Student: A tyrosine on the target, a bacterial DUF1018 domain-containing protein, lies against the first and second helices of an 86-residue minibinder.

The target sequence is MTVKQKAYKKSLIQQVHVSQKYQEYYKENKEDYRSKLQEHFGESSSKDMNIEQLLVLEKWLNYDLPDLPIIKDRSKDATEAQITLIHQLWDRYAKDTSQKALRAFIAKITKNTYLHLDKLSKADATKCILALKNTLKEL

The starting binder is NLFAAFARVLYNSGRDAGVPDEENDRLLRSFILTQARVEADHAEGKISDEEAREQLRELLEINAVVVEFQGKGAEEARALLAEFDN

Backbone model:
């Protein structure tokens, strides 16, 4: 992300936070705000959103429209490398290498249930990799 | 904001014309999402200033035609498109 893109993203976050709807309600109702961001964008904070998502959020808050589109950022999904590494670490760590056992482990670590590993977020994939690496380090 | 005013004209047009709420909401969501994508592509350097302007104009024009077909708000939609052209 370039310096211009970083500055633009920061400007969008500022526009979100100075909006009337944010100032009058969501500033004091942060749990509702986080729930909205998670439902519509798959993120718990505007700081983690990309430019397209922030533009949608800014428009919703400033256009005062009745409905917020559901748009989740696919660029926040785990990379093939992360998923491969999870599988490689799991094969070295687990006595039961079944996919059911792997999904149960992922749910324990991330507090999220995934039916398919290619749907992991980058953040949750990182948590899983760190947890598995720490287990292997102790071996 | 010109696009905010247009979005209101678009939504009110469908509501006044009796478009079912689900269809009207879908049209509004498509407008908002398309605008955001063009603006993001521009901010990310994927399209030029002129390409972004052309795509935003096309978004307004397509939806102005929709408003005309619905028969409510066409004058307001065309006024906003004319304002964009200036």
């Amino acid at each position: 992300m370039t310096v211009k893109q970083k500055a633009y993203k920061k400007s969008l976050i500022q526009q979100v936070h100075v909006s009337q709807k944010y100032q009058e309600y969501y500033k004091e109702n942060k749990e509702d705000y986080r729930s909205k961001l998670q439902e519509h964008f798959g993120e718990s904070s505007s700081k983690d959103m990309n430019i397209e998502q922030l533009l949608v959020l800014e428009k919703w808050l400033n256009y005062d429209l009745p409905d917020l589109p559901i748009i989740k950022d696919r660029s926040k999904d785990a990379t093939e490398a992360q998923i491969t590494l999870i599988h490689q670490l799991w094969d070295r760590y687990a006595k039961d290498t079944s996919q059911k056992a792997l999904r149960a482990f992922i749910a324990k670590i991330t507090k999220n249930t995934y039916l398919h590993l290619d749907k992991l977020s980058k953040a949750d994939a990182t948590k899983c990799i760190l947890a598995l690496k720490n287990t292997l380090k102790e071996l | 904001n010109l696009f905010a005013a247009f979005a209101r004209v678009l939504y009110n047009s469908g509501r006044d014309a009796g478009v079912p709420d689900e269809e009207n909401d879908r049209l509004l969501r498509s407008f908002i999402l398309t605008q955001a994508r063009v603006e993001a592509d521009h901010a990310e350097g994927k399209i030029s200033d002129e390409e972004a302007r052309e795509q935003l104009r096309e978004l307004l024009e397509i939806n102005a035609v929709v408003v005309e077909f619905q028969g409510k708000g066409a004058e307001e939609a065309r006024a906003l498109l004319a304002e964009f052209d200036n």

How do they meet?

Tutor: Every structure and effect on binding here is computed, not measured. That tyrosine, Tyr63, touches binder Ala4, Ala7 and Ile32 and hydrogen-bonds to binder Gln35. The binder's second helix also covers target Leu55, Val56 and Leu65, while its Arg37 and Glu39 form salt bridges with target Glu52 and Lys59, respectively.

Student: With binder Leu33 to Ala and Ala40 to Val, does the design become less sticky?

Tutor: Yes, it is predicted to be far less sticky. Leu33 originally rests on target Val56 and Pro69, and Ala40 on target Glu52. The mutant cannot be placed reliably, so lost hydrophobic contact and crowding are only possible explanations.

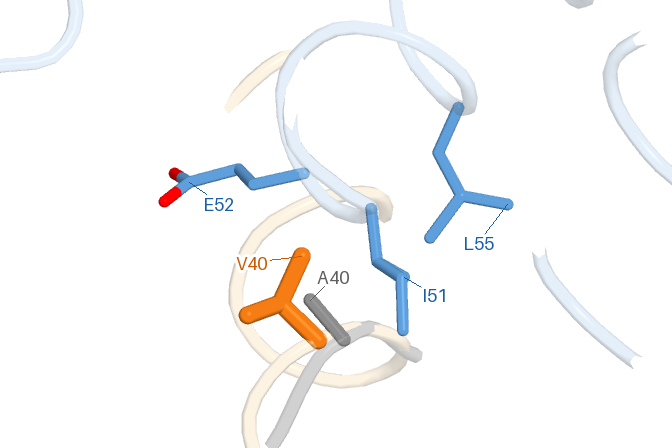
Ala40 to Val overlaid on the earlier pose, with the old side chain gray, the new one orange, and target Ile51, Glu52 and Leu55 blue. These views use one predicted model apiece and draw its polar contacts as dashes; only those that persist from model to model count as bonds in the text.

Student: Does the binder lose or gain affinity with Leu28 to Glu and Ala43 to Tyr?

Tutor: It loses a great deal of predicted affinity. Beforehand, Leu28 touches target Leu65 and Ala43 touches target Tyr8. Charge beside a leucine or bulk in a tight space could each hurt, but no dependable pose emerges to tell us.

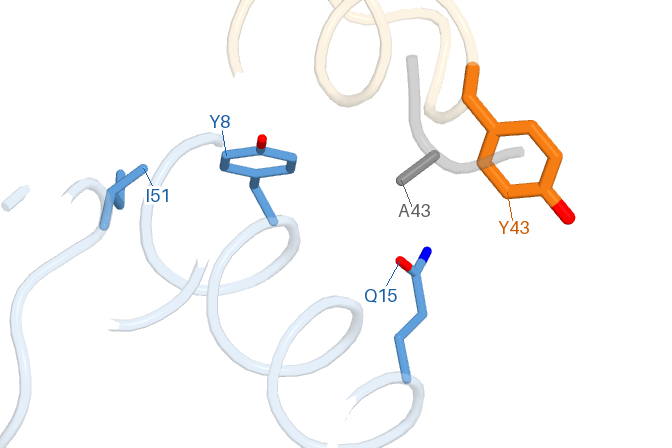
Ala43 to Tyr, with target Tyr8, Gln15 and Ile51.

Student: Summarise the consequence of binder Gln35 to Val and Glu44 to Ser.

Tutor: Greatly reduced binding is predicted. Valine keeps Gln35's contact with target Lys59 but cannot replace its hydrogen bond to target Tyr63. Glu44's backbone hydrogen bond to target Gln5 also gives way to a faint touch. This mutant alone cannot separate those losses.

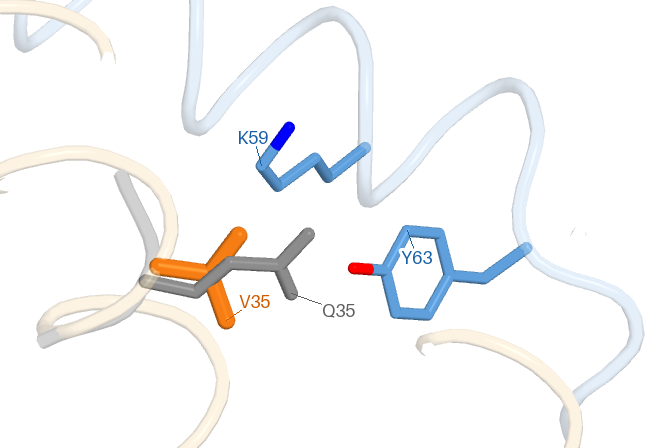
Gln35 to Val, with target Lys59 and Tyr63.

Student: True or false: with Arg29 to Val and Glu39 to Arg, the binder holds less tightly than the best design so far.

Tutor: True, it is expected to hold less tightly. Position 29 trades target Pro69 for Leu68 and Ile71. Arg39 still touches target Leu55, but puts a positive charge beside target Lys59, where glutamate makes a salt bridge. That repulsion is a plausible cause.

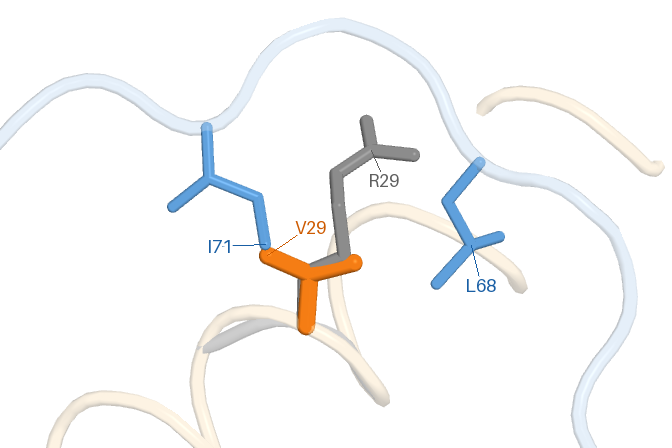
Arg29 to Val, with target Leu68 and Ile71.

Student: Do Asp25 to Glu and Ile32 to Ala make the binder less sticky?

Tutor: Yes, much less sticky in the prediction. Ile32 nestles among target Lys59, Tyr63 and Leu65, whereas alanine only grazes the lysine and leucine. Glu25 gains contact with target Pro66, but the binder shifts, and its Ala4, Tyr11 and Leu28 lose their packing. Isoleucine's branched bulk probably helps seat the helix.

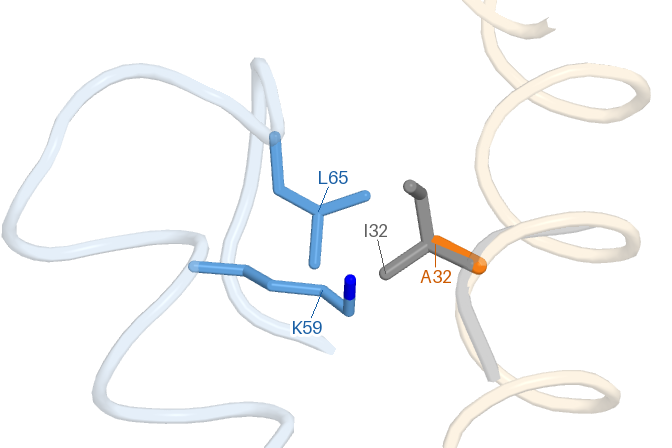
Ile32 to Ala, with target Lys59 and Leu65.

Student: Is affinity lost or gained with binder Tyr11 to His and Glu44 to Ala?

Tutor: Neither, as modelled, so the starting design stays. Tyr11's contact with target Pro66 and Glu44's hydrogen bond to target Gln5 both go, and both seem dispensable. That points to Gln35 as the likelier source of the earlier loss, though serine and alanine need not behave alike at 44.

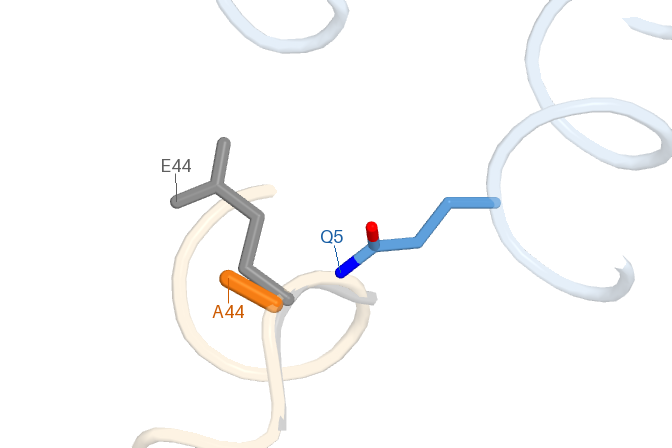
Glu44 to Ala, with target Gln5.

Student: Sum up the effect of binder Arg37 to Glu and Ala40 to Ser.

Tutor: Computed binding falls sharply. Both original residues meet target Glu52, Arg37 through a salt bridge. Reversing that charge could set acid against acid, but the mutant's placement is too uncertain to confirm it.

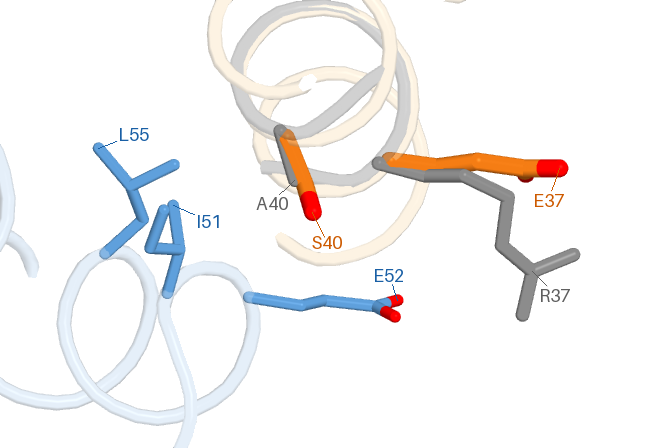
Arg37 to Glu and Ala40 to Ser overlaid on the earlier pose, with target Ile51, Glu52 and Leu55.

Student: True or false: Thr34 to Glu with Phe69 to Asn loosens the binder's hold.

Tutor: False; it is predicted to bind more tightly, and becomes the best design so far. Neither old residue has a steady target contact. Now Glu34 lies against target Thr79, and Asn69, on the third helix, uses its polar amide to hydrogen-bond with target Gln88 and Arg92. Binder Ile62 and Val66 also reach target Ala81 and Thr84. The wider interface may outweigh binder Arg37's new proximity to the target's positive Lys122.

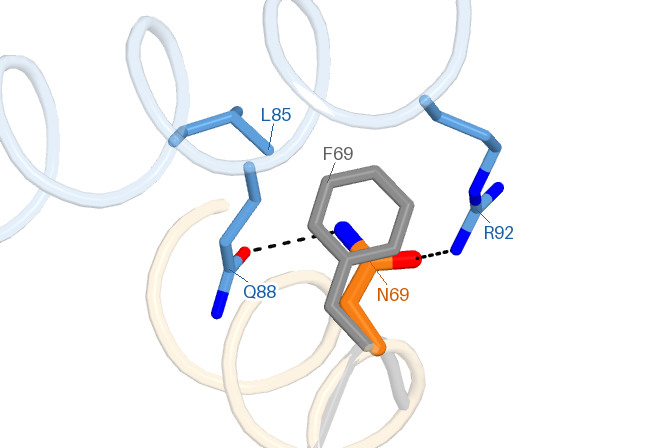
Phe69 to Asn, with target Leu85, Gln88 and Arg92.

Student: Does that binder become less sticky with Glu23 to Arg and Ser30 to Asp?

Tutor: No, it is modelled as stickier, and both substitutions carry forward. Position 23, previously without a steady partner, forms a salt bridge with target Glu80. Asp30 keeps serine's hydrogen bond to the Glu80 backbone while its packing moves from Glu80 to target Thr79. The new charge pair looks helpful, but either substitution could contribute.

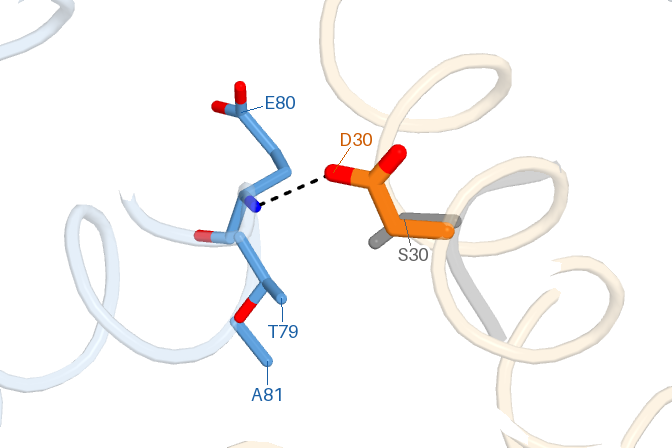
Ser30 to Asp, with target Thr79, Glu80 and Ala81.

Student: Does binder Asp30 to Ser, together with Gln70 to His, lose or gain affinity?

Tutor: It loses predicted affinity. The restored serine holds neither target Thr79 nor the Glu80 backbone here, and His70 loses glutamine's faint touch on target Gln88. Binder Ala7 and Ile62 lose packing too. This suggests Asp30 is useful, without isolating it.

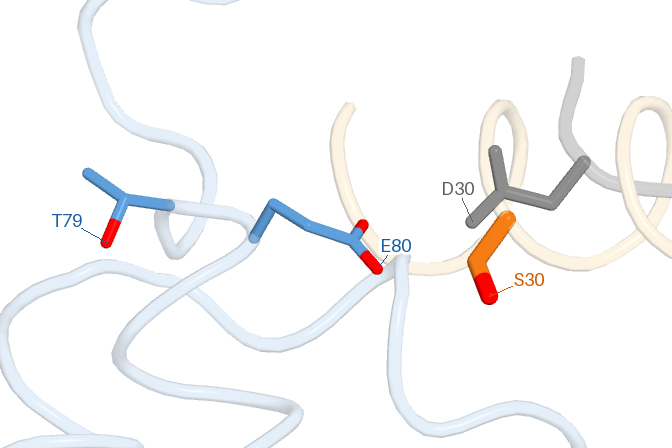
Asp30 to Ser, with target Thr79 and Glu80.

Student: What is the consequence of binder Asn1 to Ser and Asn69 to Leu?

Tutor: Essentially unaltered binding is expected, and neither is kept. Position 1 only brushes target Tyr63 either way. Leu69 rests on target Gln88 without asparagine's hydrogen bond, so that bond may be optional. Elsewhere, contacts with target Glu80 are lost while binder Glu61 gains a salt bridge to target Lys133, so effects may cancel.

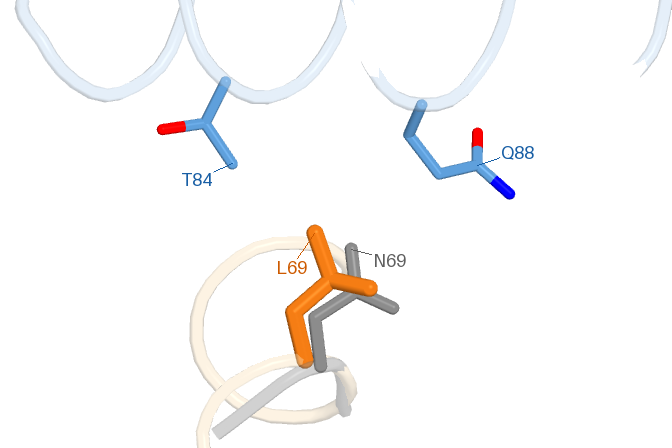
Asn69 to Leu, with target Thr84 and Gln88.

Student: True or false: the binder holds less tightly with Ala40 to Arg and Asp41 to Leu.

Tutor: True, far less tightly by prediction. Ala40 sits against target Glu52, and Asp41 pairs with target Arg74. Leucine cannot make that salt bridge, and arginine may not fit at 40, but without a trustworthy pose this remains inference.

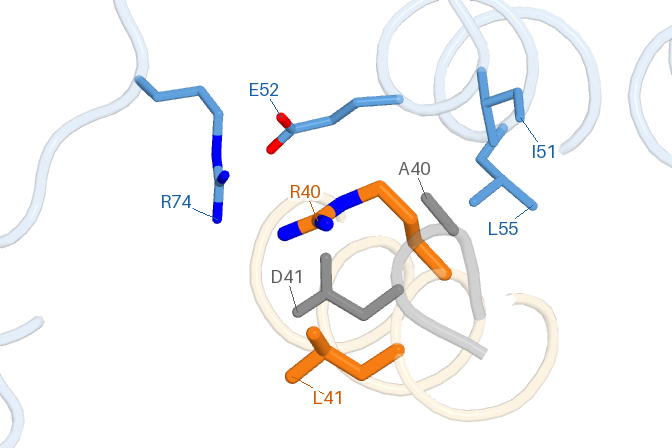
Ala40 to Arg and Asp41 to Leu, with target Ile51, Glu52, Leu55 and Arg74.

Student: Do binder Asp25 to Glu and Asp30 to Glu lower or raise affinity?

Tutor: They lower computed affinity. Position 25 goes from grazing target Pro66 to touching target Leu68, and Glu30 keeps aspartate's contacts. Binder Arg26 and Leu27 lose packing against target Glu80 and Ala81, respectively, but other contacts form, so the cause is unclear.

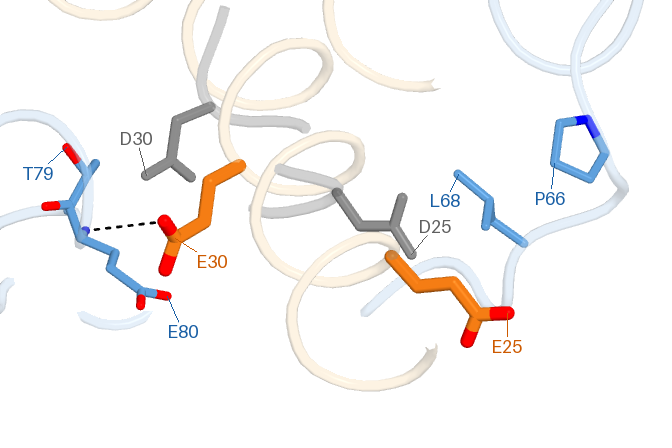
Asp25 to Glu and Asp30 to Glu, with target Pro66, Leu68, Thr79 and Glu80.

Student: Summarise the effect of binder Phe3 to Met and Leu27 to Arg.

Tutor: Reduced binding is predicted. Position 3 stays at the fringe of target Tyr63. Leu27 covers target Glu80 and Ala81; arginine gives up Ala81 and forms a salt bridge with Glu80, while binder Arg26 loses its own. The mutant may be sacrificing nonpolar contact merely to swap charge partners.

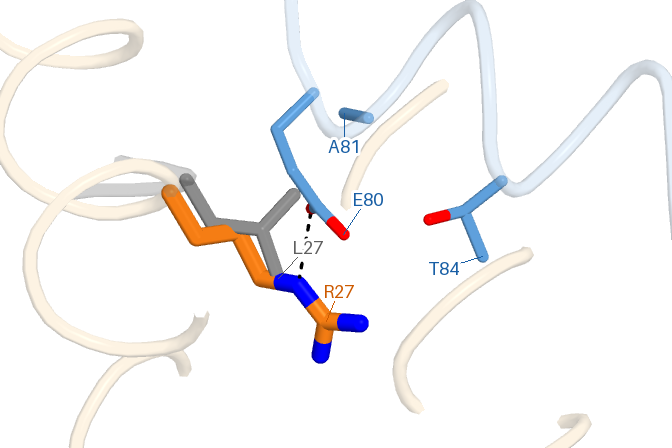
Leu27 to Arg, with target Glu80, Ala81 and Thr84.

Student: True or false: binder Glu34 to Gln with Asn69 to Gly weakens binding.

Tutor: True, modelled binding is weaker. Gln34 still touches target Thr79 but lacks the salt bridge that Glu34 makes with target Lys122 in the best design so far. Gly69 loses asparagine's hydrogen bond and scarcely reaches target Gln88. Either loss could matter.

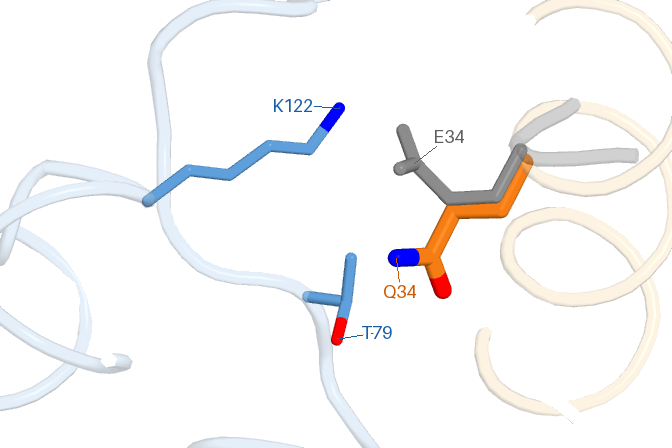
Glu34 to Gln, with target Thr79 and Lys122.

Student: Is the binder less sticky with Ala40 to Tyr and Ala43 to Val?

Tutor: Yes, it is expected to be far less sticky. Tyr40 keeps target Glu52 and adds Ile51, and Val43 still meets target Tyr8, yet binder Ile32 loses target Tyr63. Larger side chains at this end may disturb the helix's fit farther along.

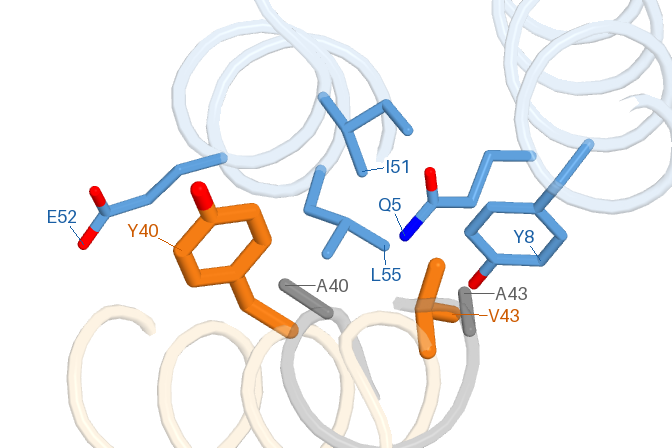
Ala40 to Tyr and Ala43 to Val, with target Gln5, Tyr8, Ile51, Glu52 and Leu55.

Student: Does the binder lose or gain affinity with Val65 to Glu and Gln70 to Arg?

Tutor: It gains predicted affinity, and both are kept. Glu65 preserves valine's contact with target Leu85 while its carboxylate reaches target Lys133. Position 70 still only skims target Gln88, and now Thr84, so the new salt bridge is the likelier explanation, though it is not isolated.

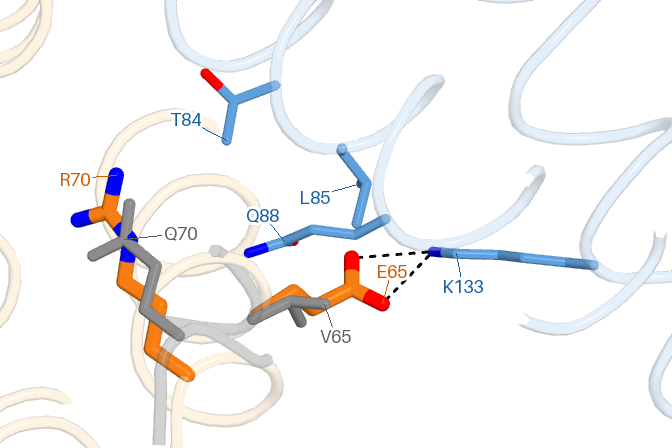
Val65 to Glu and Gln70 to Arg, with target Thr84, Leu85, Gln88 and Lys133.

Student: Which design is best overall?

Tutor: The one carrying Glu23 to Arg, Ser30 to Asp, Thr34 to Glu, Val65 to Glu, Phe69 to Asn and Gln70 to Arg. It is predicted to bind far better than the start, with a confidently modelled interface.

Its sequence is NLFAAFARVLYNSGRDAGVPDERNDRLLRDFILEQARVEADHAEGKISDEEAREQLRELLEINAEVVENRGKGAEEARALLAEFDN

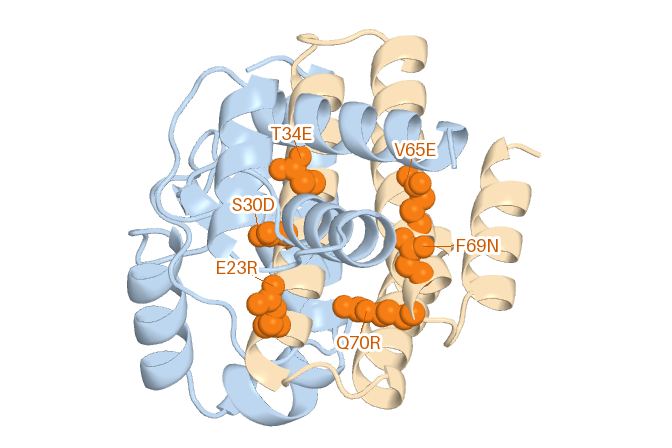
The whole final complex, with the target pale blue, the binder pale orange and side chains that differ from the start as orange spheres.

Student: What does this target want from a binder?

Tutor: The predictions favor a close-fitting second helix, although paired substitutions leave individual roles inferred. That means hydrophobic Leu28, Ile32 and Leu33 over target Val56, Tyr63 and Leu65, Gln35 hydrogen-bonding to that tyrosine, and alanines at binder 40 and 43.

They also favor complementary charges: binder Arg23 and Arg26 beside target Glu80, and binder Glu34, Glu39 and Glu65 facing target Lys122, Lys59 and Lys133, respectively. Binder Asp30 suits target Thr79 and the Glu80 backbone. On the third helix, nonpolar Ile62 and Val66 cover target Ala81 and its neighbours, while position 69 can meet target Gln88 with asparagine or leucine.

They disfavor trimming the binder's hydrophobic anchors, putting charge at 27 or 28, reversing the charges at 37 or 39, and replacing Ala40, where every mutant tried, even one with serine, has much weaker predicted binding.